# Side-chain edits in a minibinder against a spore coat protein U domain

The site on this target, a spore coat protein U domain-containing protein from unclassified Candidatus Saccharibacteria, offered little hydrophobic surface. Its strands and loops were rich in serine, threonine and lysine. Such groups are well solvated, so a binder had to make up for the water it displaced with well-placed hydrogen bonds, charge pairs and close packing.

Target sequence: MALRNAFENLATDESLKLVHSSQTDGSQKTKVVPASGGGLSVYRNISLGTSGITIKSSPGQIYGWFLFNKSSAVRYVKLYNKASNPTVGLDTPFMTIPLPAGGGANVNFTSGITFTKGIGVGATTGASDGDTGAPAANDVIVNVIYY

Starting minibinder, 94 residues: SDDVVVFESKDKEEAERKFDEYAEKIKKILEKYLGEVYSKELENPDYDPIKKIYYDKKTGKPAAILELWKDENGIYRVTYEFPNGDPPPDEELR

Computed backbone of the complex, before any changes:
């Protein structure tokens, strides 16, 4: 049992941020609070299409997203567990998120969704894993919160 | 199969030369195992990656993918993969 010194600073935002960033050994310690600078990243794209894009080229997690479909027809945002750009229509999506015409999808996950290889993204006009239908420019806006 | 990173650099021209080198290597390996192949390059309007997909001419199925792309940290990468089969040994791609 580790002794804690009463003279240690009460955790500041910066010291908690450093502890949070160093806990990656699979032995999870106590709860981590966000620092003032934040620990999560945002990937933003206002015109996502069938040219699959790498959000992160190494393992990571998604903590949420804010997606919007400006078009008059359904669109699909596809997430890929891949360390390089997804090949939309050939790679199997990790997840497919339907966006109704003029609608969106907004969600967060406290523990994050794990991607063991990397985080990739694309968008299509049809739902099937093999669909290659390309959204028009500016149809699909994505904001993906990740680490 | 998983992607294999064969080159990475901040220098785009080095990465382009490496892409051309591997494009020829992959073509020769696929011809050895599959016979006649053809390829298509996909365009990406968001930035200037090159994705080259090789197809088995007999079946029309994709056999290999080679890409030159820029990762989230601004590093140019050359990667390949074999979407529908075991990759050839790494020795054959040296």
């Amino acid at each position: 049992m580790a002794l804690r010194n009463a003279f240690e600073n009460l955790a500041t935002d910066e010291s908690l941020k450093l502890v949070h960033s160093s806990q990656t050994d699979g032995s999870q310690k106590t709860k981590v609070v966000p620092a003032s600078g934040g620990g999560l990243s945002v990937y933003r794209n206002i015109s996502l299409g069938t040219s699959g894009i790498t959000i992160k080229s190494s393992p990571g997690q998604i903590y949420g997203w804010f997606l919007f479909n400006k078009s008059s027809a359904v669109r699909y945002v596809k997430l890929y567990n891949k360390a390089s750009n997804p090949t939309v229509g050939l790679d199997t999506p990790f997840m497919t998120i339907p966006l109704p015409a003029g609608g969106g999808a907004n969600v967060n996950f406290t523990s994050g969704i794990t991607f063991t290889k990397g985080i990739g993204v694309g968008a299509t006009t049809g739902a099937s894993d093999g669909d290659t239908g390309a959204p028009a420019a500016n149809d699909v806006i994505v904001n993906v919160i990740y680490y | 199969s998983d992607d294999v990173v064969v080159f990475e650099s901040k220098d785009k021209e080095e990465a382009e030369r490496k892409f051309d080198e591997y494009a020829e290597k992959i073509k020769k390996i696929l011809e050895k195992y599959l016979g006649e192949v053809y390829s298509k390059e996909l365009e990406n309007p968001d930035y200037d990656p090159i994705k080259k997909i090789y197809y088995d001419k007999k079946t029309g199925k994709p056999a290999a993918i080679l890409e030159l792309w820029k990762d989230e940290n601004g590093i140019y990468r050359v990667t390949y993969e074999f979407p529908n089969g075991d990759p050839p040994p790494d020795e054959e791609l040296r």

All structures and binding effects described here were computed, not measured. Each candidate was built on, and compared with, the best design up to that point, called the reference.

1. For the Pro45→Ser and Arg77→Ser variant, predicted binding deteriorated sharply. The binder's loop residue Pro45 had only grazed target Ser51, and its strand residue Arg77 had only grazed target Ser57. The variant could not be placed reliably on the target, which such faint contacts did not explain. Losing the rigid proline may have loosened its loop. The starting design remained the reference.

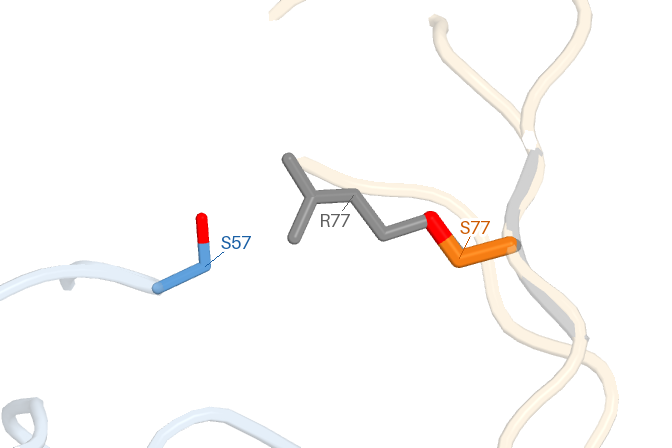
Arg77→Ser near target Ser57, overlaid on the earlier pose, with the old side chain gray, the new one orange and the target blue. The close-ups each come from a single predicted structure, whose polar contacts are dashed; the discussion ignores those that don't recur across predictions.

2. Glu67→Met with Glu81→Asp gave a binder likely tighter than the reference. On the binder's fourth strand, Glu67 had hydrogen-bonded to target Asn85, whereas methionine lay against target Ser84 and Asn85. An uncharged side chain plausibly cost less to remove from water there. On the fifth strand, Asp81 kept the salt bridge to target Lys82 and stayed near the like-charged target Asp91. The pose shifted: binder Lys51 moved away from target Lys82 and gained a hydrogen bond to Asn85, while binder Ile53 met target Leu90. Both edits were carried forward, with their shares of the gain unresolved.

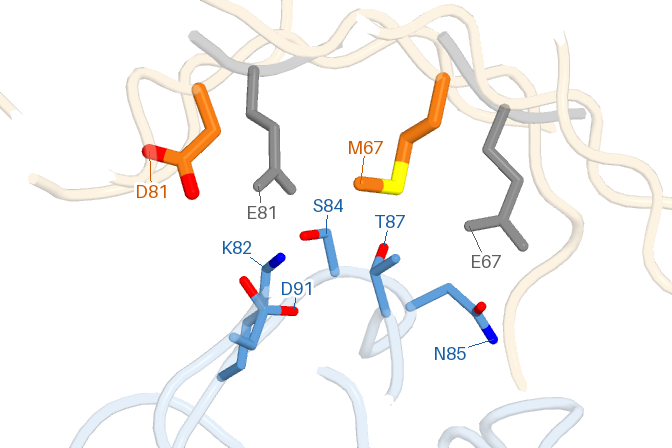
Glu67→Met and Glu81→Asp with target Lys82, Ser84, Asn85, Thr87 and Asp91.

3. The binding outlook for Tyr47→Lys with Glu72→Arg was strongly negative in the prediction. Both sat in binder loops. Tyr47 had rested on target Ile53, while Glu72 had lain along target Lys56 and Ser57, hydrogen-bonding to the serine's backbone and side chain. No dependable bound arrangement emerged. Arginine probably could not replace the carboxylate as a hydrogen-bond acceptor, and it would have put positive charge beside a lysine. Neither edit was kept.

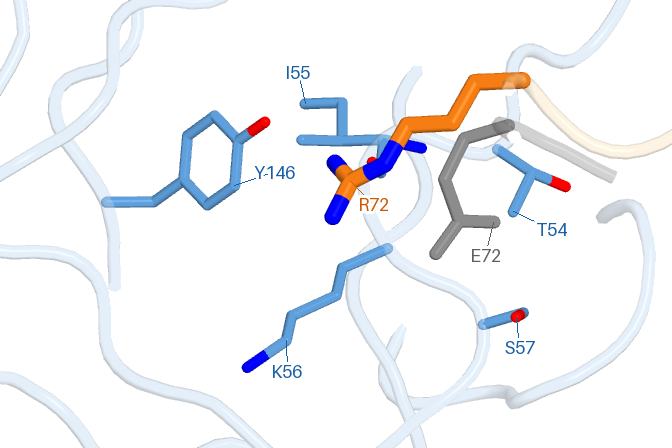
Glu72→Arg overlaid on the earlier pose, beside target Thr54, Ile55, Lys56, Ser57 and Tyr146.

4. With Asn44→Thr and Asp71→Gln introduced, predicted affinity fell steeply. Asn44, on the binder's second strand, had touched and hydrogen-bonded to target Ser51, while Asp71, on the fourth, had just reached target Ser57. The variant's position on the target was uncertain. The shorter, branched threonine may have missed the Ser51 bond, although the glutamine could also have been responsible. The pair was dropped.

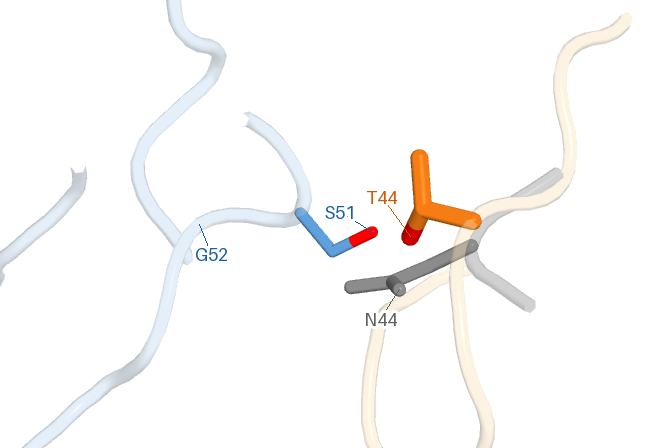
Asn44→Thr overlaid on the earlier pose, near target Ser51 and Gly52.

5. Carrying Ile29→Val and Asp71→Asn, the binder formed a modelled interaction stronger than that of the reference. Position 29, in the binder's first helix, had no lasting target contact with either side chain. Asn71 skimmed target Ser57 as the aspartate had, but binder Arg77 gained a hydrogen bond to that serine. Removing a nearby negative charge may have freed the arginine, though an effect of valine on the fold could not be excluded. This became the reference.

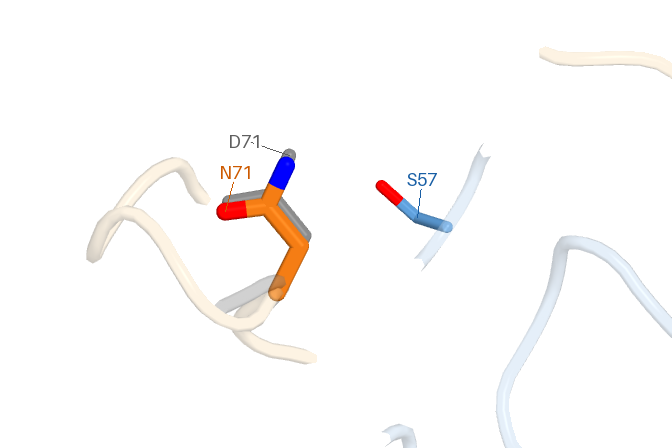
Asp71→Asn beside target Ser57.

6. For the Glu43→Lys and Arg77→Tyr variant, binding was predicted to improve. Position 43, on the binder's second strand, made no sustained target contact before or after. Tyr77 gave up the arginine's hydrogen bond to target Ser57, and binder Asn71 took over as the serine's partner. Binder Asp3 lost contact with target Lys82 and its bond to the Ser84 backbone, and binder Lys51 lost its bond to the target Asn85 backbone. These changes did not readily explain the gain. Both edits were kept.

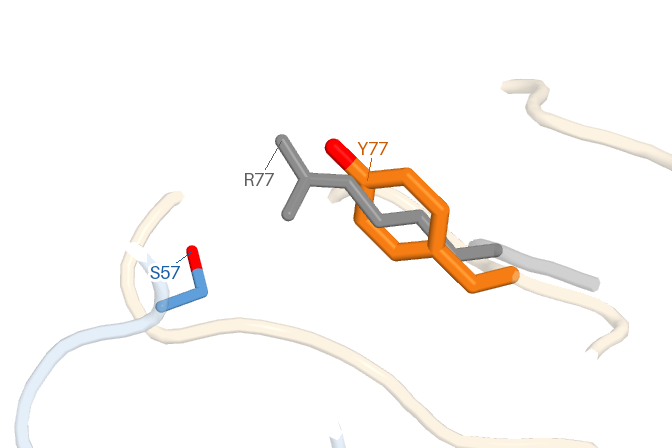
Arg77→Tyr with target Ser57.

7. Tyr47→Ile with Met67→Ser gave a binder predicted to be looser than the reference. Tyr47 had leaned on target Ile53 and Met67 on target Asn85, and neither smaller replacement kept hold of the target. Binder Lys51 and Glu72 also lost packing against target Asn85 and Ser57, respectively. A new salt bridge from binder Asp3 to target Lys82 apparently did not repay the lost surface. The reference stood.

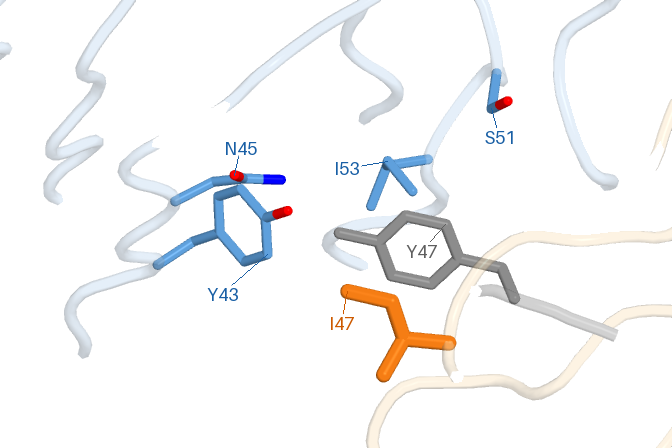
Tyr47→Ile with target Tyr43, Asn45, Ser51 and Ile53.

8. For the binder edits Ile53→Met and Glu72→Ile, the computed binding outlook was very poor. The binder's Ile53, on its third strand, had made only marginal contact with target Thr87, whereas Glu72 had been closely engaged with target Lys56 and Ser57. No reliable complex was obtained. An isoleucine side chain cannot hydrogen-bond, which made the loss of Glu72 the likelier cause. Both edits were discarded.

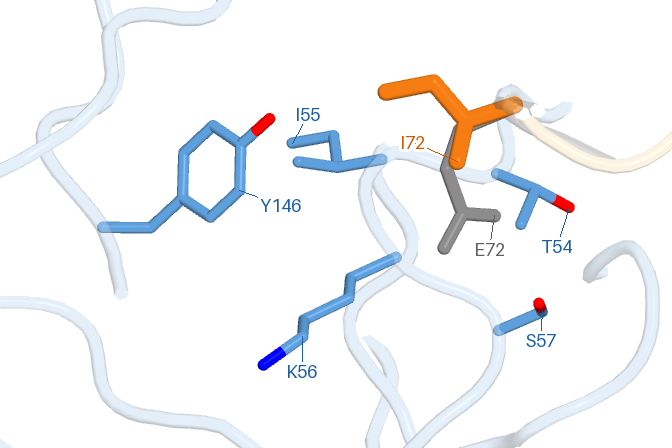
Glu72→Ile overlaid on the earlier pose, with target Thr54 through Ser57 and Tyr146.

9. With Asp2→Tyr and Asn71→Thr introduced, modelled affinity dropped greatly. Tyrosine, in the binder's N-terminal loop, lost the aspartate's salt bridge to target Lys117, and threonine reduced the hydrogen bond with target Ser57 to a glancing contact. The pose shifted, and binder Glu72 lost its bonds to Ser57 and its contact with Lys56. Gains elsewhere, including a salt bridge from binder Asp81 to target Lys82, seemed unable to compensate. The reference was unchanged.

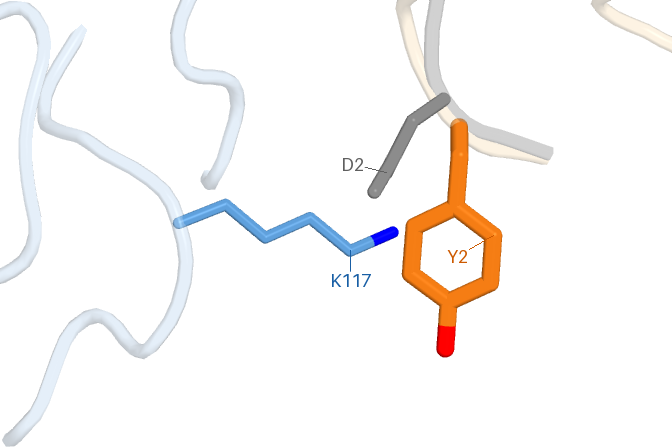
Asp2→Tyr with target Lys117.

10. Carrying Asp3→Gln and Asn44→Phe, the binder was expected to hold the target more weakly than the reference did. In the N-terminal loop, Gln3 preserved the hydrogen bond and packing with target Ser84. Phe44 covered target Thr50 and Ser51 but lost the hydrogen bond to Ser51, possibly a poor trade on a hydroxyl-rich patch. Binder Ile65 also parted from target Leu90, although binder Asp81 paired with target Lys82. Neither edit was retained.

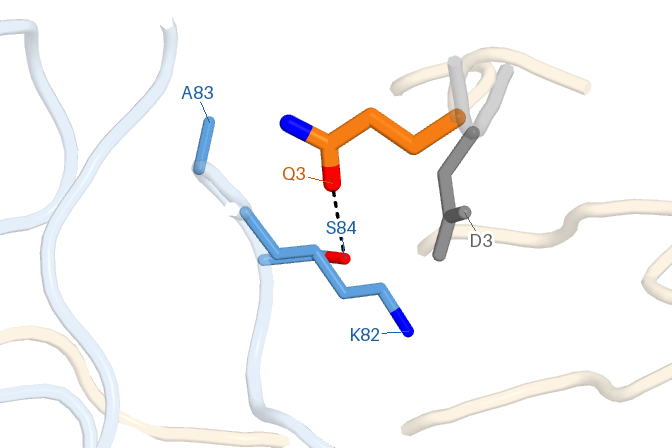
Asp3→Gln near target Lys82, Ala83 and Ser84.

11. For the Asn71→Asp and Tyr77→Arg variant, predicted binding deteriorated. Both edits restored starting residues, and each only brushed target Ser57, so the hydrogen bond from Asn71 disappeared without arginine replacing it. Binder Asp3, Ile53 and Asp81 gained contacts with target Ser84, Leu90 and Lys82, respectively, which suggested that the Ser57 bond was worth more than these additions. Asn71 and Tyr77 stayed.

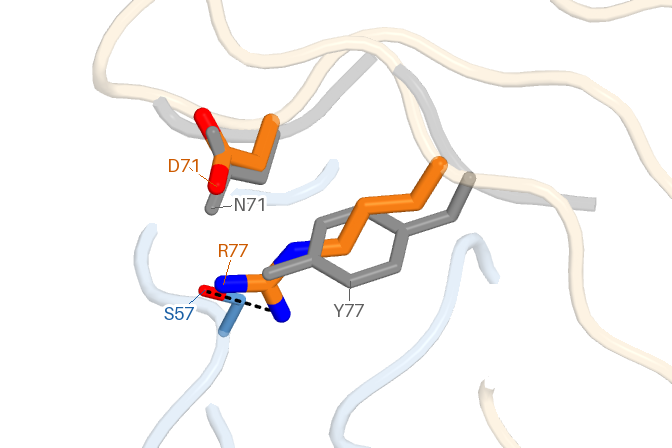
Asn71→Asp and Tyr77→Arg with target Ser57.

12. Asp3→Glu with Met67→Gln gave a binder computed to be much looser than the reference. Glu3 kept a hydrogen bond to target Ser84 and exchanged packing for a bond to its backbone. Gln67 replaced methionine's packing against target Asn85 with hydrogen bonds to target Ser84 and the Asn85 backbone, and binder Trp69 also lost its contact with Asn85. Snug nonpolar contact thus appeared to suit this target loop better than extra polar bonds, though neither edit was tested alone. The pair was set aside.

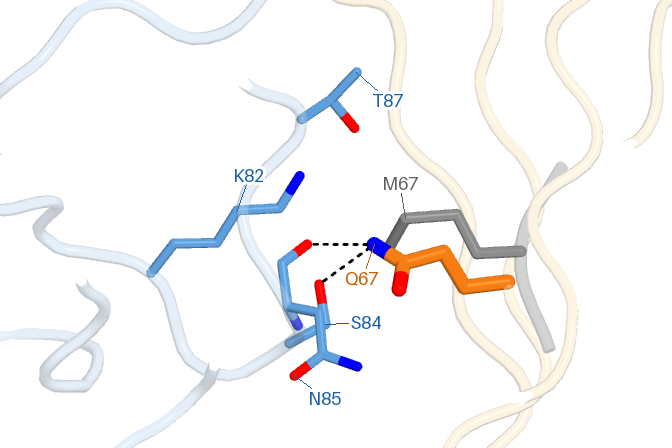
Met67→Gln with target Lys82, Ser84, Asn85 and Thr87.

13. The predicted outlook for Asp2→Glu with Glu72→Asp was strongly negative. Both edits preserved charge and changed only length. Glu2 failed to keep the salt bridge to target Lys117. Asp72 still contacted target Lys56 and hydrogen-bonded to Ser57, now through its own backbone as well, but binder Asn71 lost its bond to that serine. Binder Lys51 and Trp69 lost packing against target Thr87 and Asn85, respectively. Reach seemed to matter as well as charge, and the reference was retained.

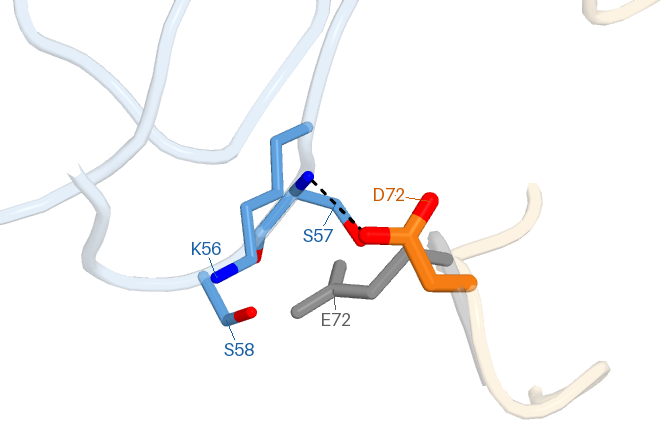
Glu72→Asp with target Lys56, Ser57 and Ser58, the old binder superimposed on the new pose.

14. With Asp3→Tyr and Met67→Asn introduced, expected affinity fell a long way. Tyr3 lay against target Ala83 and Ser84 without the aspartate's hydrogen bond, and Asn67 left target Asn85 and scarcely reached Thr87. The binder moved, and its Asn71 lost the bond to target Ser57. Binder Val4, Tyr22 and Val29 picked up hydrophobic contacts with target Ala11, Leu10 and Phe7, which apparently did not offset the disruption. Both edits were dropped.

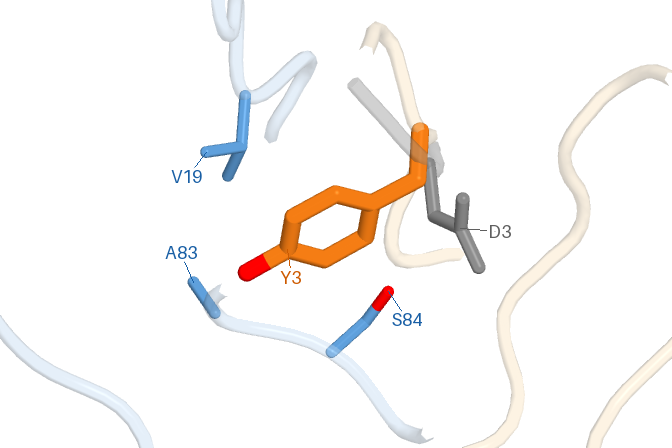
Asp3→Tyr with target Val19, Ala83 and Ser84, the old binder superimposed on the new pose.

15. Carrying Ile65→Val and Glu72→Arg, the binder had a far weaker predicted interaction than the reference. Ile65, on the fourth strand, had covered target Thr87 and Leu90, and Glu72 had hydrogen-bonded to target Ser57 beside Lys56. The variant found no trustworthy placement. Valine may have thinned the packing, but the similar result in candidate 3 pointed toward the shared charge reversal. Neither edit went forward.

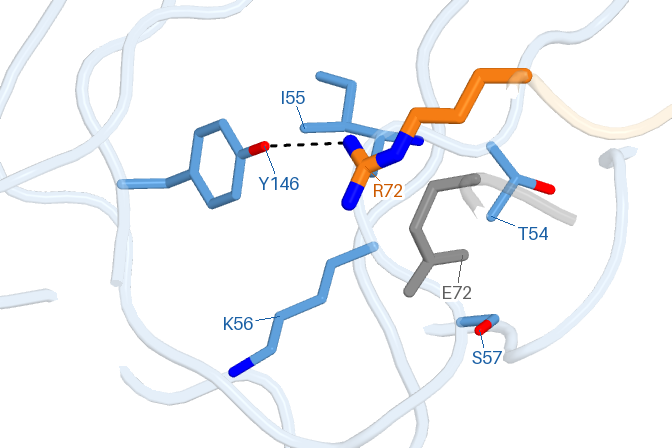
Glu72→Arg with target Thr54 through Ser57 and Tyr146.

16. For the Ser1→Asp and Pro49→Gly variant, modelled binding improved. The binder's terminal Ser1 had had no regular partner, while aspartate came just within reach of target Lys117, the lysine already paired with binder Asp2. Gly49, on the third strand, gave up the proline's contact with target Asn85. Added electrostatic attraction or a more relaxed strand could have helped, but the contacts did not settle the matter. This became the reference.

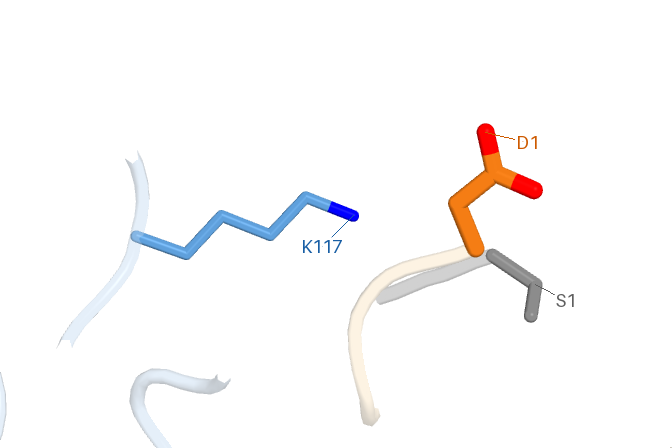
Ser1→Asp with target Lys117.

17. Asp2→His with Ile65→Thr gave a binder predicted to be far looser than the reference. Histidine lost the salt bridge to target Lys117, and threonine kept contact with target Thr87 but not Leu90. The pair thus removed both a charge pair and a hydrophobic contact, and either loss could have driven the decline. The edits were not adopted.

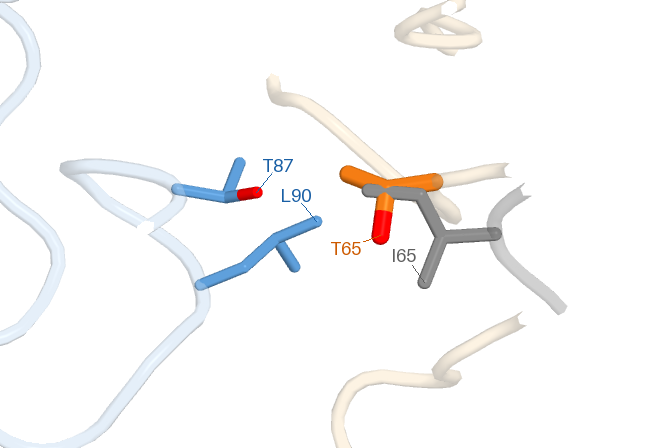
Ile65→Thr with target Thr87 and Leu90.

The best design overall was candidate 16, predicted to bind far better than the start. It carried Ser1→Asp, Ile29→Val, Glu43→Lys, Pro49→Gly, Glu67→Met, Asp71→Asn, Arg77→Tyr and Glu81→Asp, and its interface was modelled with confidence.

Final sequence: DDDVVVFESKDKEEAERKFDEYAEKIKKVLEKYLGEVYSKELKNPDYDGIKKIYYDKKTGKPAAILMLWKNENGIYYVTYDFPNGDPPPDEELR

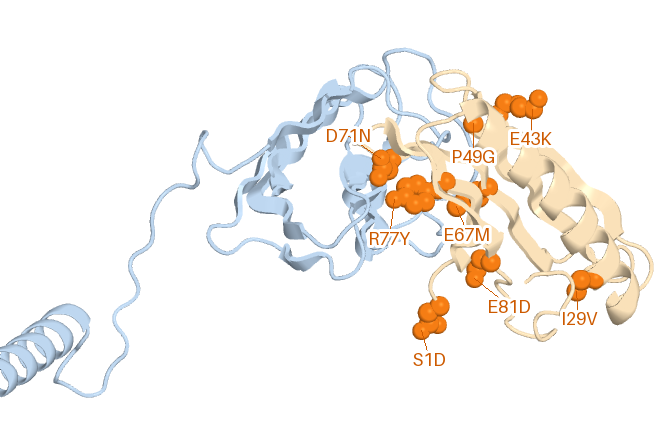
The final complex, with the target pale blue, the binder pale orange and side chains that differ from the start as orange spheres.

The predictions favored polar anchors of the right length around a closely packed center. The binder's anchors were Asp2, paired with target Lys117, Asp3, bonded to target Ser84, and Asn71 and Glu72, bonded to target Ser57. In the center, binder Lys51 hydrogen-bonded along the target's Asn85–Thr87 loop, binder Met67 and Trp69 covered Asn85, and binder Ile65 and Pro62 met target Leu90. Because edits came in pairs, preferences at single positions remained inferences, and Lys51, Pro62 and Trp69 were never varied.

On that evidence, the favored binder had short acids at positions 2 and 3, asparagine at 71, glutamate at 72 and sizeable nonpolar side chains at 65 and 67. The predictions argued against replacing Asp2 or Glu72, even with the other acid, against polar residues at 65 or 67, and against giving up these contacts for new ones elsewhere.